Fitting a minibinder to a Kazal-like protein

A greasy helix followed by exposed backbone and lysine-bearing loops asks two things of a binder: it must cover the hydrocarbon, and it must find partners for any polar groups it takes out of water. That was the problem posed to a 77-residue helical minibinder by a Kazal-like domain-containing protein from Euteleosteomorpha. All structures and binding effects here were computed, and none was measured.

Target sequence: MPGKPTFFLLLIISCLSNVQGANFKKPACYNYQQPGCPFHFEPVCGSNGVTYTNECVLCDTVRETRKKILIVKHGPC

Starting binder: SAMERVLKLAEKYAKEVKSPEAAIAITTVGYVAGQQIIQQIKNDGDDPDEYADAIVDIVKMPLDKLLEAIKAAEASS

Predicted complex (target, then binder):
Amino acid sequence: MPGKPTFFLLLIISCLSNVQGANFKKPACYNYQQPGCPFHFEPVCGSNGVTYTNECVLCDTVRETRKKILIVKHGPC
Amino acid sequence: SAMERVLKLAEKYAKEVKSPEAAIAITTVGYVAGQQIIQQIKNDGDDPDEYADAIVDIVKMPLDKLLEAIKAAEASS
Repeated sequence: MPGKPTFFLLLIISCLSNVQGANFKKPACYNYQQPGCPFHFEPVCGSNGVTYTNECVLCDTVRETRKKILIVKHGPC
Repeated sequence: SAMERVLKLAEKYAKEVKSPEAAIAITTVGYVAGQQIIQQIKNDGDDPDEYADAIVDIVKMPLDKLLEAIKAAEASS
């Protein structure tokens, strides 16, 4: 059916646009080595689907869990 | 390797659909998304295999959307 290849192509493009529009970044955790994080509300969305109050809080989670987490976008998930 | 884990995830999702065209779409999205994230990590000077959990989590997001759209289309036929 002539519409089926167009349908899947549009789905592929739509799904990949979400990935290409995100700025995947390694958190700069070397900047946050003091105990305690500042209270700035500058949210980031982690690759694990969690919204962190700021990058420092995400980095505390990386240290606690020993799991590498990327920032998938600035702002809340 | 991280790409092997991404492709295993895509293979699991491809088993959930009825047509080979849909399965190809799923594998294509998984591979392209995975390669883009891996390349960015390499460009930053990091080892993608250290980020395998994060890469799989990020690729899962477009794959979930793709699978949802395909299943909705299959239910409408």

Each mutant was built on the incumbent, the best design so far, and compared with it. Mutations always refer to the binder.

The first mutant, p.Thr28Ile/p.Val32Leu/p.Ala73Phe, enlarged side chains lying against target Ile12, Leu16 and Phe7, respectively. It had no appreciable effect on predicted binding. Phe73 also reached target Lys4, but the other substitutions merely kept their old partners, and the starting design stayed.

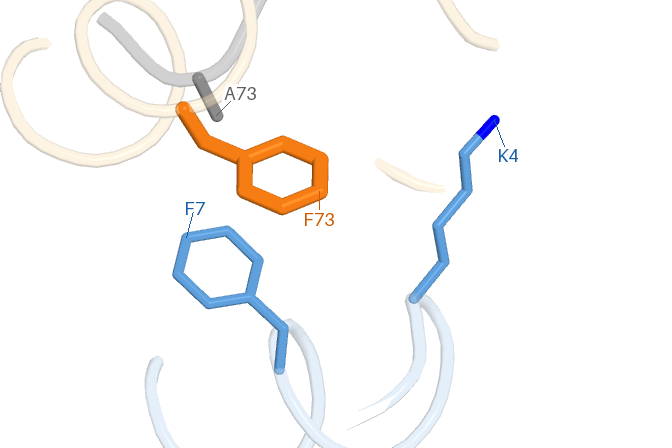
p.Ala73Phe beside target Lys4 and Phe7, with the old side chain gray, the new one orange and target residues blue. Each close-up shows one of several predicted models, with close polar atoms joined by dashes; some don't hold up in repeat predictions, and the text doesn't count them.

In p.Glu21Lys/p.Gln40Trp/p.Ile70Glu, the original Glu21 and Ile70 touched target Phe8, while Gln40 hydrogen-bonded to the backbone of target Phe24. Set against the incumbent, this was a weaker predicted binder. Trp40 spread across the target loop without that bond, Lys21 only grazed Phe8, and Glu70 disengaged. Either uncovering the Phe8 ring or replacing the glutamine could have been responsible.

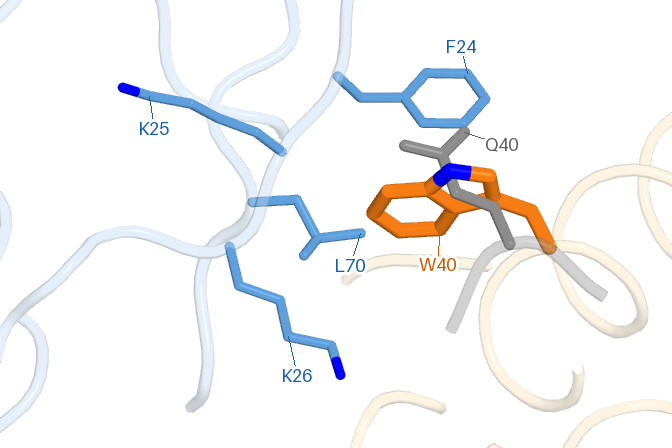
p.Gln40Trp with target Phe24, Lys25, Lys26 and Leu70.

Next, p.Ala25Trp/p.Gln40Ile/p.Ala73Val changed that glutamine, the alanine facing target Phe7, and Ala25, which nestled against target Phe8 and Ile12. The change seemed to hurt modelled binding. Ile40 could not make the hydrogen bond, and although Trp25 kept its partners, binder Glu21, Ala22 and Thr28 lost theirs, as though the indole propped the helices apart.

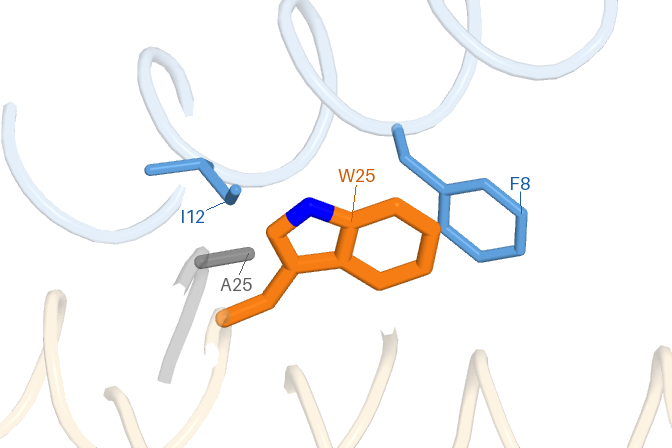
p.Ala25Trp with target Phe8 and Ile12.

The mutations p.Val29Met/p.Ile37Met/p.Ala54His spanned the site: Val29 met target Ile12, Cys15 and Leu16, Ile37 met target Phe24, and Ala54 met target Leu70. They yielded a far looser predicted binder. No reliable complex emerged, so crowding by the new side chains is only a guess.

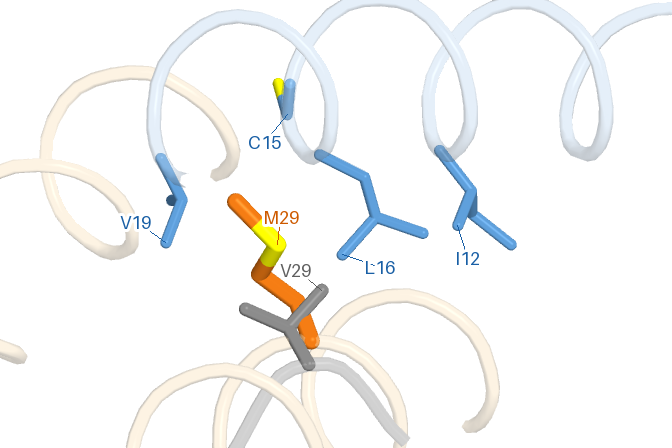
p.Val29Met with target Ile12, Cys15, Leu16 and Val19.

With p.Glu21Pro/p.Ala33Gly/p.Lys65Glu, the residues replaced had touched target Phe8, Val19 and, faintly, Asn18. Predicted binding was essentially unchanged. Pro21 still met Phe8, and while Gly33 largely let go of Val19, binder Ile37 picked it up, perhaps compensating.

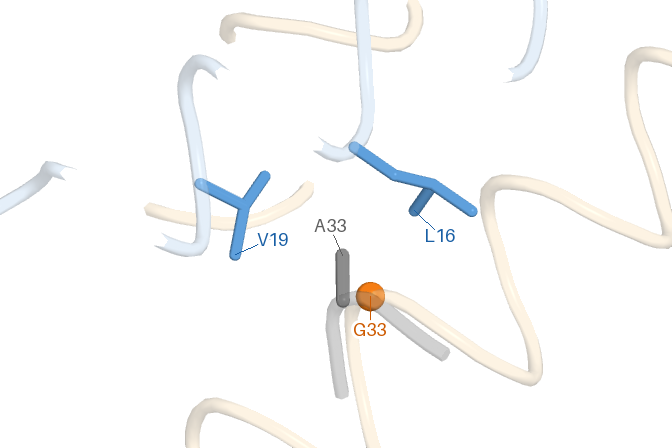
p.Ala33Gly with target Leu16 and Val19.

In p.Ala22Gly/p.Ile41Met/p.Ala73Phe, the alanines had rested on target Phe8 and Phe7, and Ile41 had scarcely reached target Leu70. This mutant was a stronger predicted binder and became the incumbent. Met41 settled against Leu70, Phe73 spanned target Lys4, Phe7 and Phe8 as Gly22 withdrew, and binder Glu21 formed a salt bridge with Lys4. Methionine's flexible reach plausibly helped, since Phe73 had brought no gain in different company, but no mutation was isolated.

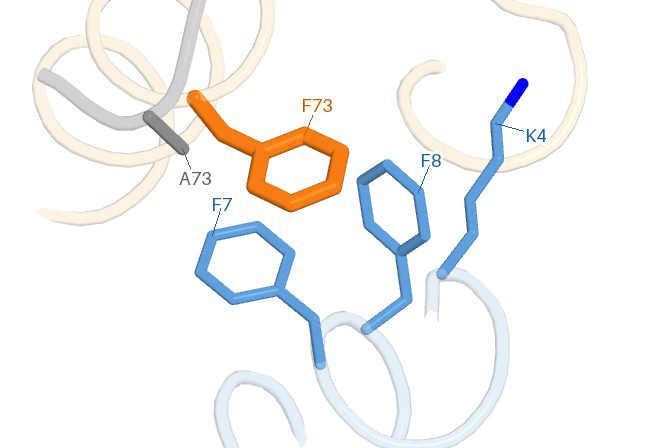
p.Ala73Phe with target Lys4, Phe7 and Phe8.

On that background, p.Thr28Glu/p.Val29Ile/p.Gln36Leu altered a light contact with target Ile12, the valine beside it, and a contact with target Gln20. The change seemed to do nothing to computed binding. Glu28 found no lasting partner, Ile29 kept target Cys15 and Leu16, and Leu36 kept Gln20, suggesting a tolerant stretch.

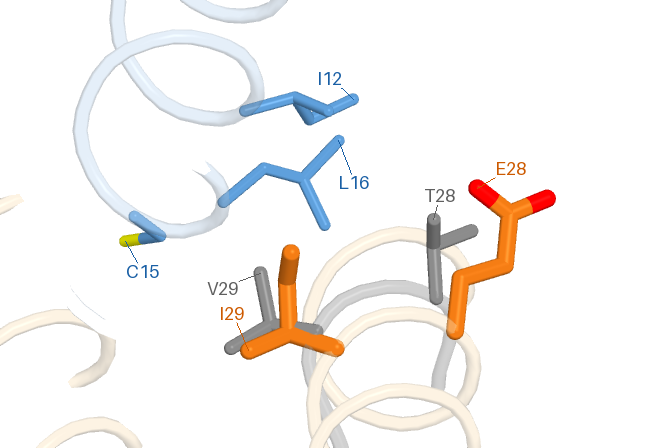
p.Val29Ile/p.Thr28Glu with target Ile12, Cys15 and Leu16.

The mutant p.Ala25Ser/p.Ala54Trp/p.Ile58Leu replaced alanines against target Ile12 and Leu70, and an isoleucine seated among target Phe24, Ser47, Leu70 and Val72. It yielded a much looser predicted binder, with no trustworthy arrangement to inspect. Both mutants that enlarged Ala54 ended this way, hinting at little room there, though each carried other mutations.

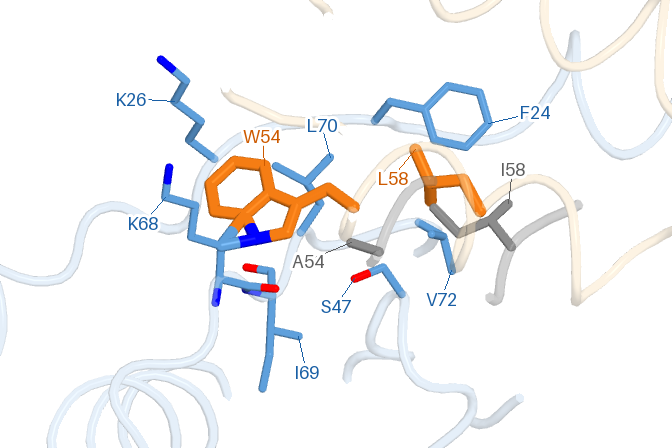
p.Ala54Trp/p.Ile58Leu with target Phe24, Lys26, Ser47, Lys68, Ile69, Leu70 and Val72.

Two aromatics went in p.Tyr51Ile/p.Phe73Leu: Tyr51 had lain across target Lys26, Lys68 and Leu70, and Phe73 across target Lys4, Phe7 and Phe8. The pair weakened predicted binding. Ile51 retained only Lys68, Leu73 lost Lys4, and the binder's Glu21 salt bridge disappeared. Shorter aliphatic chains probably could not cover what the rings had.

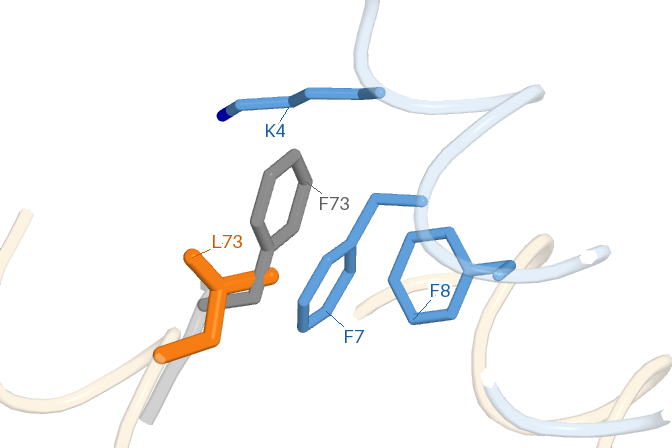
p.Phe73Leu with target Lys4, Phe7 and Phe8.

In p.Ala33Phe/p.Gln36His/p.Glu50Gln, the old residues met target Val19, Gln20 and Lys68. Against the incumbent, this was computed to be an equivalent binder. Phe33 extended over target Cys15, Asn18, Val19 and Ala22, and His36 hydrogen-bonded to the backbone of the latter two. Losses elsewhere, including the binder's Gln40 hydrogen bond, may have cancelled those gains.

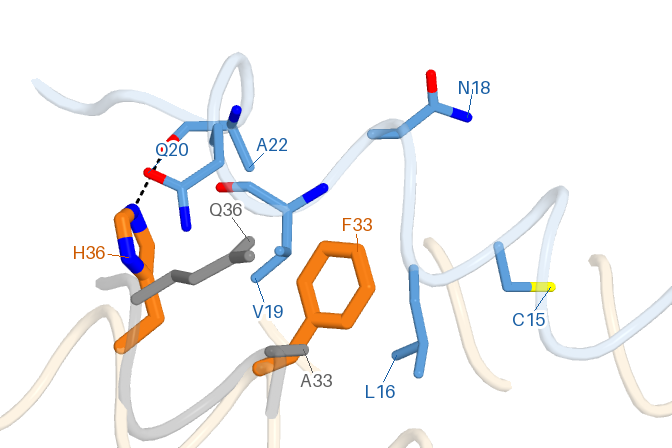
p.Ala33Phe/p.Gln36His with target Cys15, Leu16, Asn18, Val19, Gln20 and Ala22.

Then p.Asp46Phe/p.Ile70Ala replaced the aspartate paired with target Lys26 and trimmed a residue on target Phe8. This seemed to make no difference to modelled binding. Ala70 still reached Phe8, and Phe46 lay against target Phe24, Lys25, Lys26 and Leu70, apparently trading the salt bridge and the binder's Gln40 hydrogen bond for buried surface.

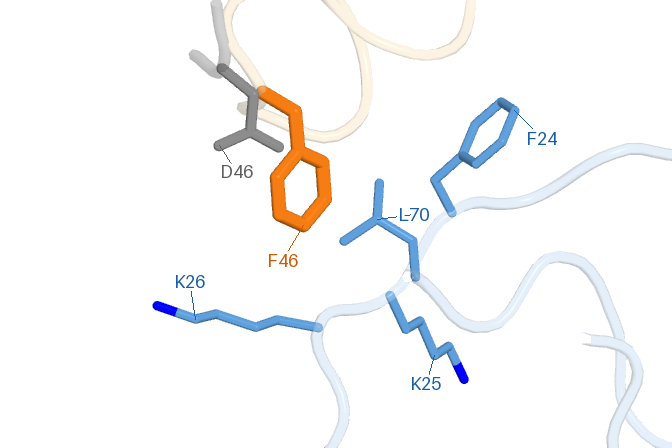
p.Asp46Phe with target Phe24, Lys25, Lys26 and Leu70.

The combination p.Lys12Arg/p.Tyr31Ile/p.Phe73Ala changed two residues outside the interface and removed the ring from target Lys4, Phe7 and Phe8. It yielded a binder predicted to match the incumbent. Ala73 held only Phe7, and binder Glu21 lost its salt bridge. Neither ring nor bridge therefore looked essential, which points to Tyr51 as the costlier loss in the earlier aromatic pair.

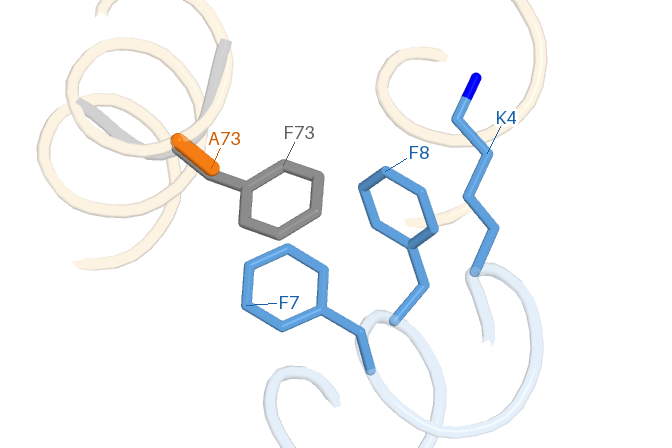
p.Phe73Ala with target Lys4, Phe7 and Phe8.

In p.Glu21Trp/p.Asp46Tyr, aromatics replaced the acids paired with target Lys4 and Lys26. This weakened predicted binding. Trp21 met target Pro5 and Phe8, and Tyr46 hydrogen-bonded to the Lys26 backbone, but both salt bridges and the binder's Gln40 bond were gone. Losses tolerated in separate mutants may have been too much together.

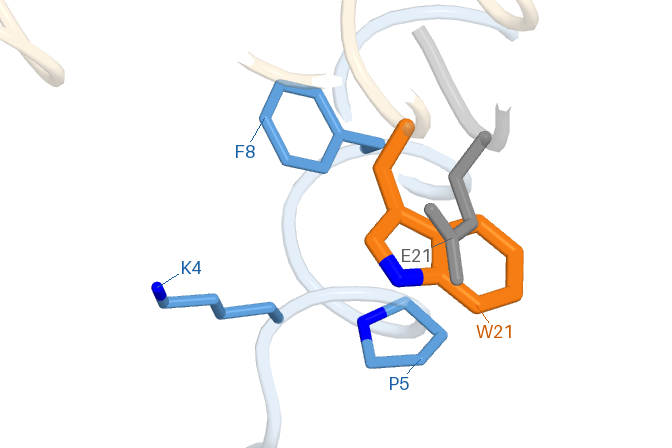
p.Glu21Trp with target Lys4, Pro5 and Phe8.

The mutant p.Ala25Trp/p.Glu50Trp enlarged residues touching target Ile12 and Lys68. Beside the incumbent, it was a far weaker predicted binder. Both tryptophans kept those partners and Trp25 added target Phe8, yet binder Val29 left target Cys15, Ile58 left target Leu70, and Gln40 lost its bond. Bulk had probably shifted the binder's seating.

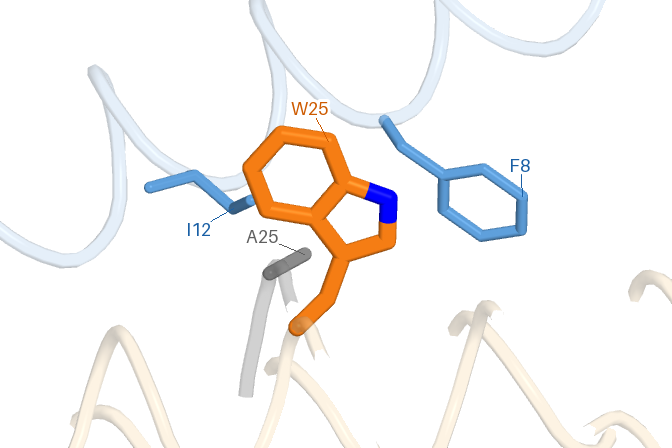
p.Ala25Trp with target Phe8 and Ile12.

With p.Ala25Trp/p.Gln36Leu/p.Gln40Tyr, the original contacts were to target Ile12, Gln20 and the Phe24 backbone. The change seemed to hurt modelled binding badly. Tyr40 touched Phe24 without hydrogen-bonding, and Trp25 met target Phe8 while binder Glu21 came away from it. Leu36 had been tolerated before, so suspicion fell on the aromatics.

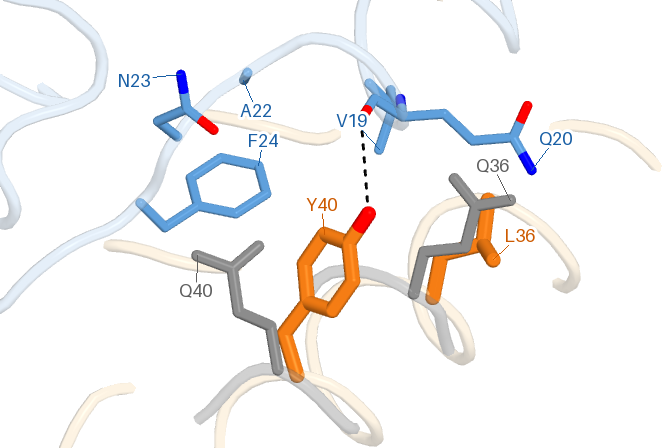
p.Gln40Tyr/p.Gln36Leu with target Val19, Gln20, Ala22, Asn23 and Phe24.

In p.Ser19Asp/p.Asp46Tyr/p.Ala69Met, the serine had brushed target Lys4 and Phe8, the aspartate had paired with target Lys26, and the alanine had met target Leu11. The result was a looser predicted binder. Asp19 bridged to Lys4, but binder Glu21 ceased to, and Tyr46 offered Lys26 no charge. With one ion pair exchanged and another lost, the balance was plausibly unfavorable.

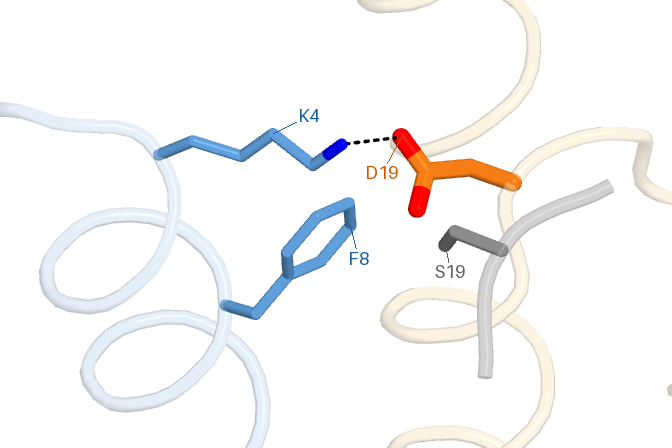
p.Ser19Asp with target Lys4 and Phe8.

The mutations p.Pro20Glu/p.Asp44Gln/p.Met61Gln lay at the margins: Pro20 had no regular partner, Asp44 skimmed target Phe24, and Met61 skimmed target Ser47 and Gly49. They improved predicted binding and were carried forward. Gln44 hydrogen-bonded to the Phe24 backbone, while Glu20 and Gln61 gained nothing. A longer, neutral amide able to donate as well as accept is the likeliest explanation, though it was not tested alone.

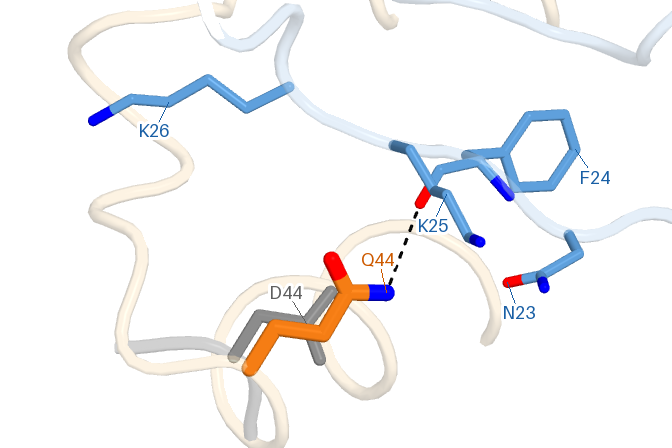
p.Asp44Gln with target Asn23, Phe24, Lys25 and Lys26.

Next, p.Lys12Arg/p.Val32Leu/p.Tyr51Gln changed a noncontacting lysine, the valine on target Leu16, and the tyrosine now covering target Lys26, Lys68, Ile69 and Leu70. Against the new incumbent, it was a weaker predicted binder. Gln51 made only glancing contacts, and binder Gln40, Met41 and Asp46 also lost interactions. The other two mutations had appeared in neutral mutants, again implicating the missing ring.

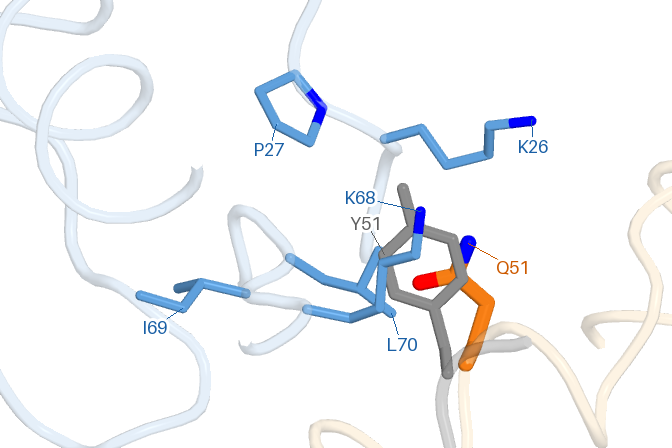
p.Tyr51Gln with target Lys26, Pro27, Lys68, Ile69 and Leu70.

In p.Leu66Ala/p.Ser76Ala, the leucine had pressed against target Leu11 and Cys15, while the serine had no stable partner. The change seemed to help computed binding, and it was kept. Ala66 hardly reached the target, but binder Ile70 took up Leu11, and Phe73 and Ala76 met target Met1. Binder Ala69 left Leu11 and Phe73 left target Phe8, so removing bulk may have let the helix resettle, although the two mutations were not separated.

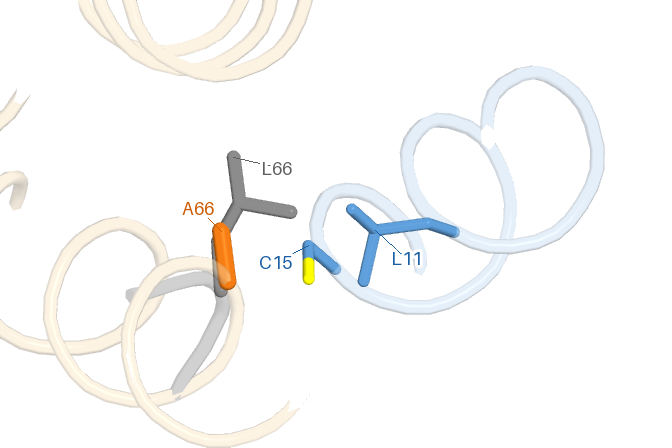
p.Leu66Ala with target Leu11 and Cys15.

That mutant was the best design overall, predicted to bind far better than the start. It carried p.Pro20Glu/p.Ala22Gly/p.Ile41Met/p.Asp44Gln/p.Met61Gln/p.Leu66Ala/p.Ala73Phe/p.Ser76Ala.

Final binder: SAMERVLKLAEKYAKEVKSEEGAIAITTVGYVAGQQIIQQMKNQGDDPDEYADAIVDIVKQPLDKALEAIKAFEAAS

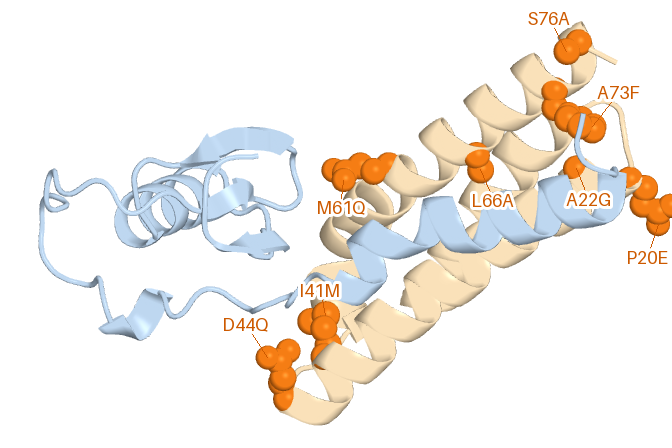
The final complex, with the target pale blue, the binder pale orange and side chains that differ from the start as orange spheres.

Along the target helix from Phe7 to Val19, the predictions favor a mostly nonpolar face of modest side chains at binder positions 25, 29, 32, 66 and 70, with rings tolerated at 33 and 73. Around target Phe24 and Leu70, they favor binder Tyr51, a small Ala54 and aliphatic Ile37, Met41 and Ile58, with Gln40 and Gln44 addressing the exposed backbone. Binder acids at 21, 46 and 50 complement target Lys4, Lys26 and Lys68, though each was replaced in some mutant without evident cost.

Because mutations came in groups, these assignments remain inferences. The predictions argue against tryptophan at binder position 25, bulk at 54, hydrophobic replacements for Gln40, tyrosine at 46 and loss of the Tyr51 ring. Above all, they favor additions that leave the binder seated on both the target's helix and its loops.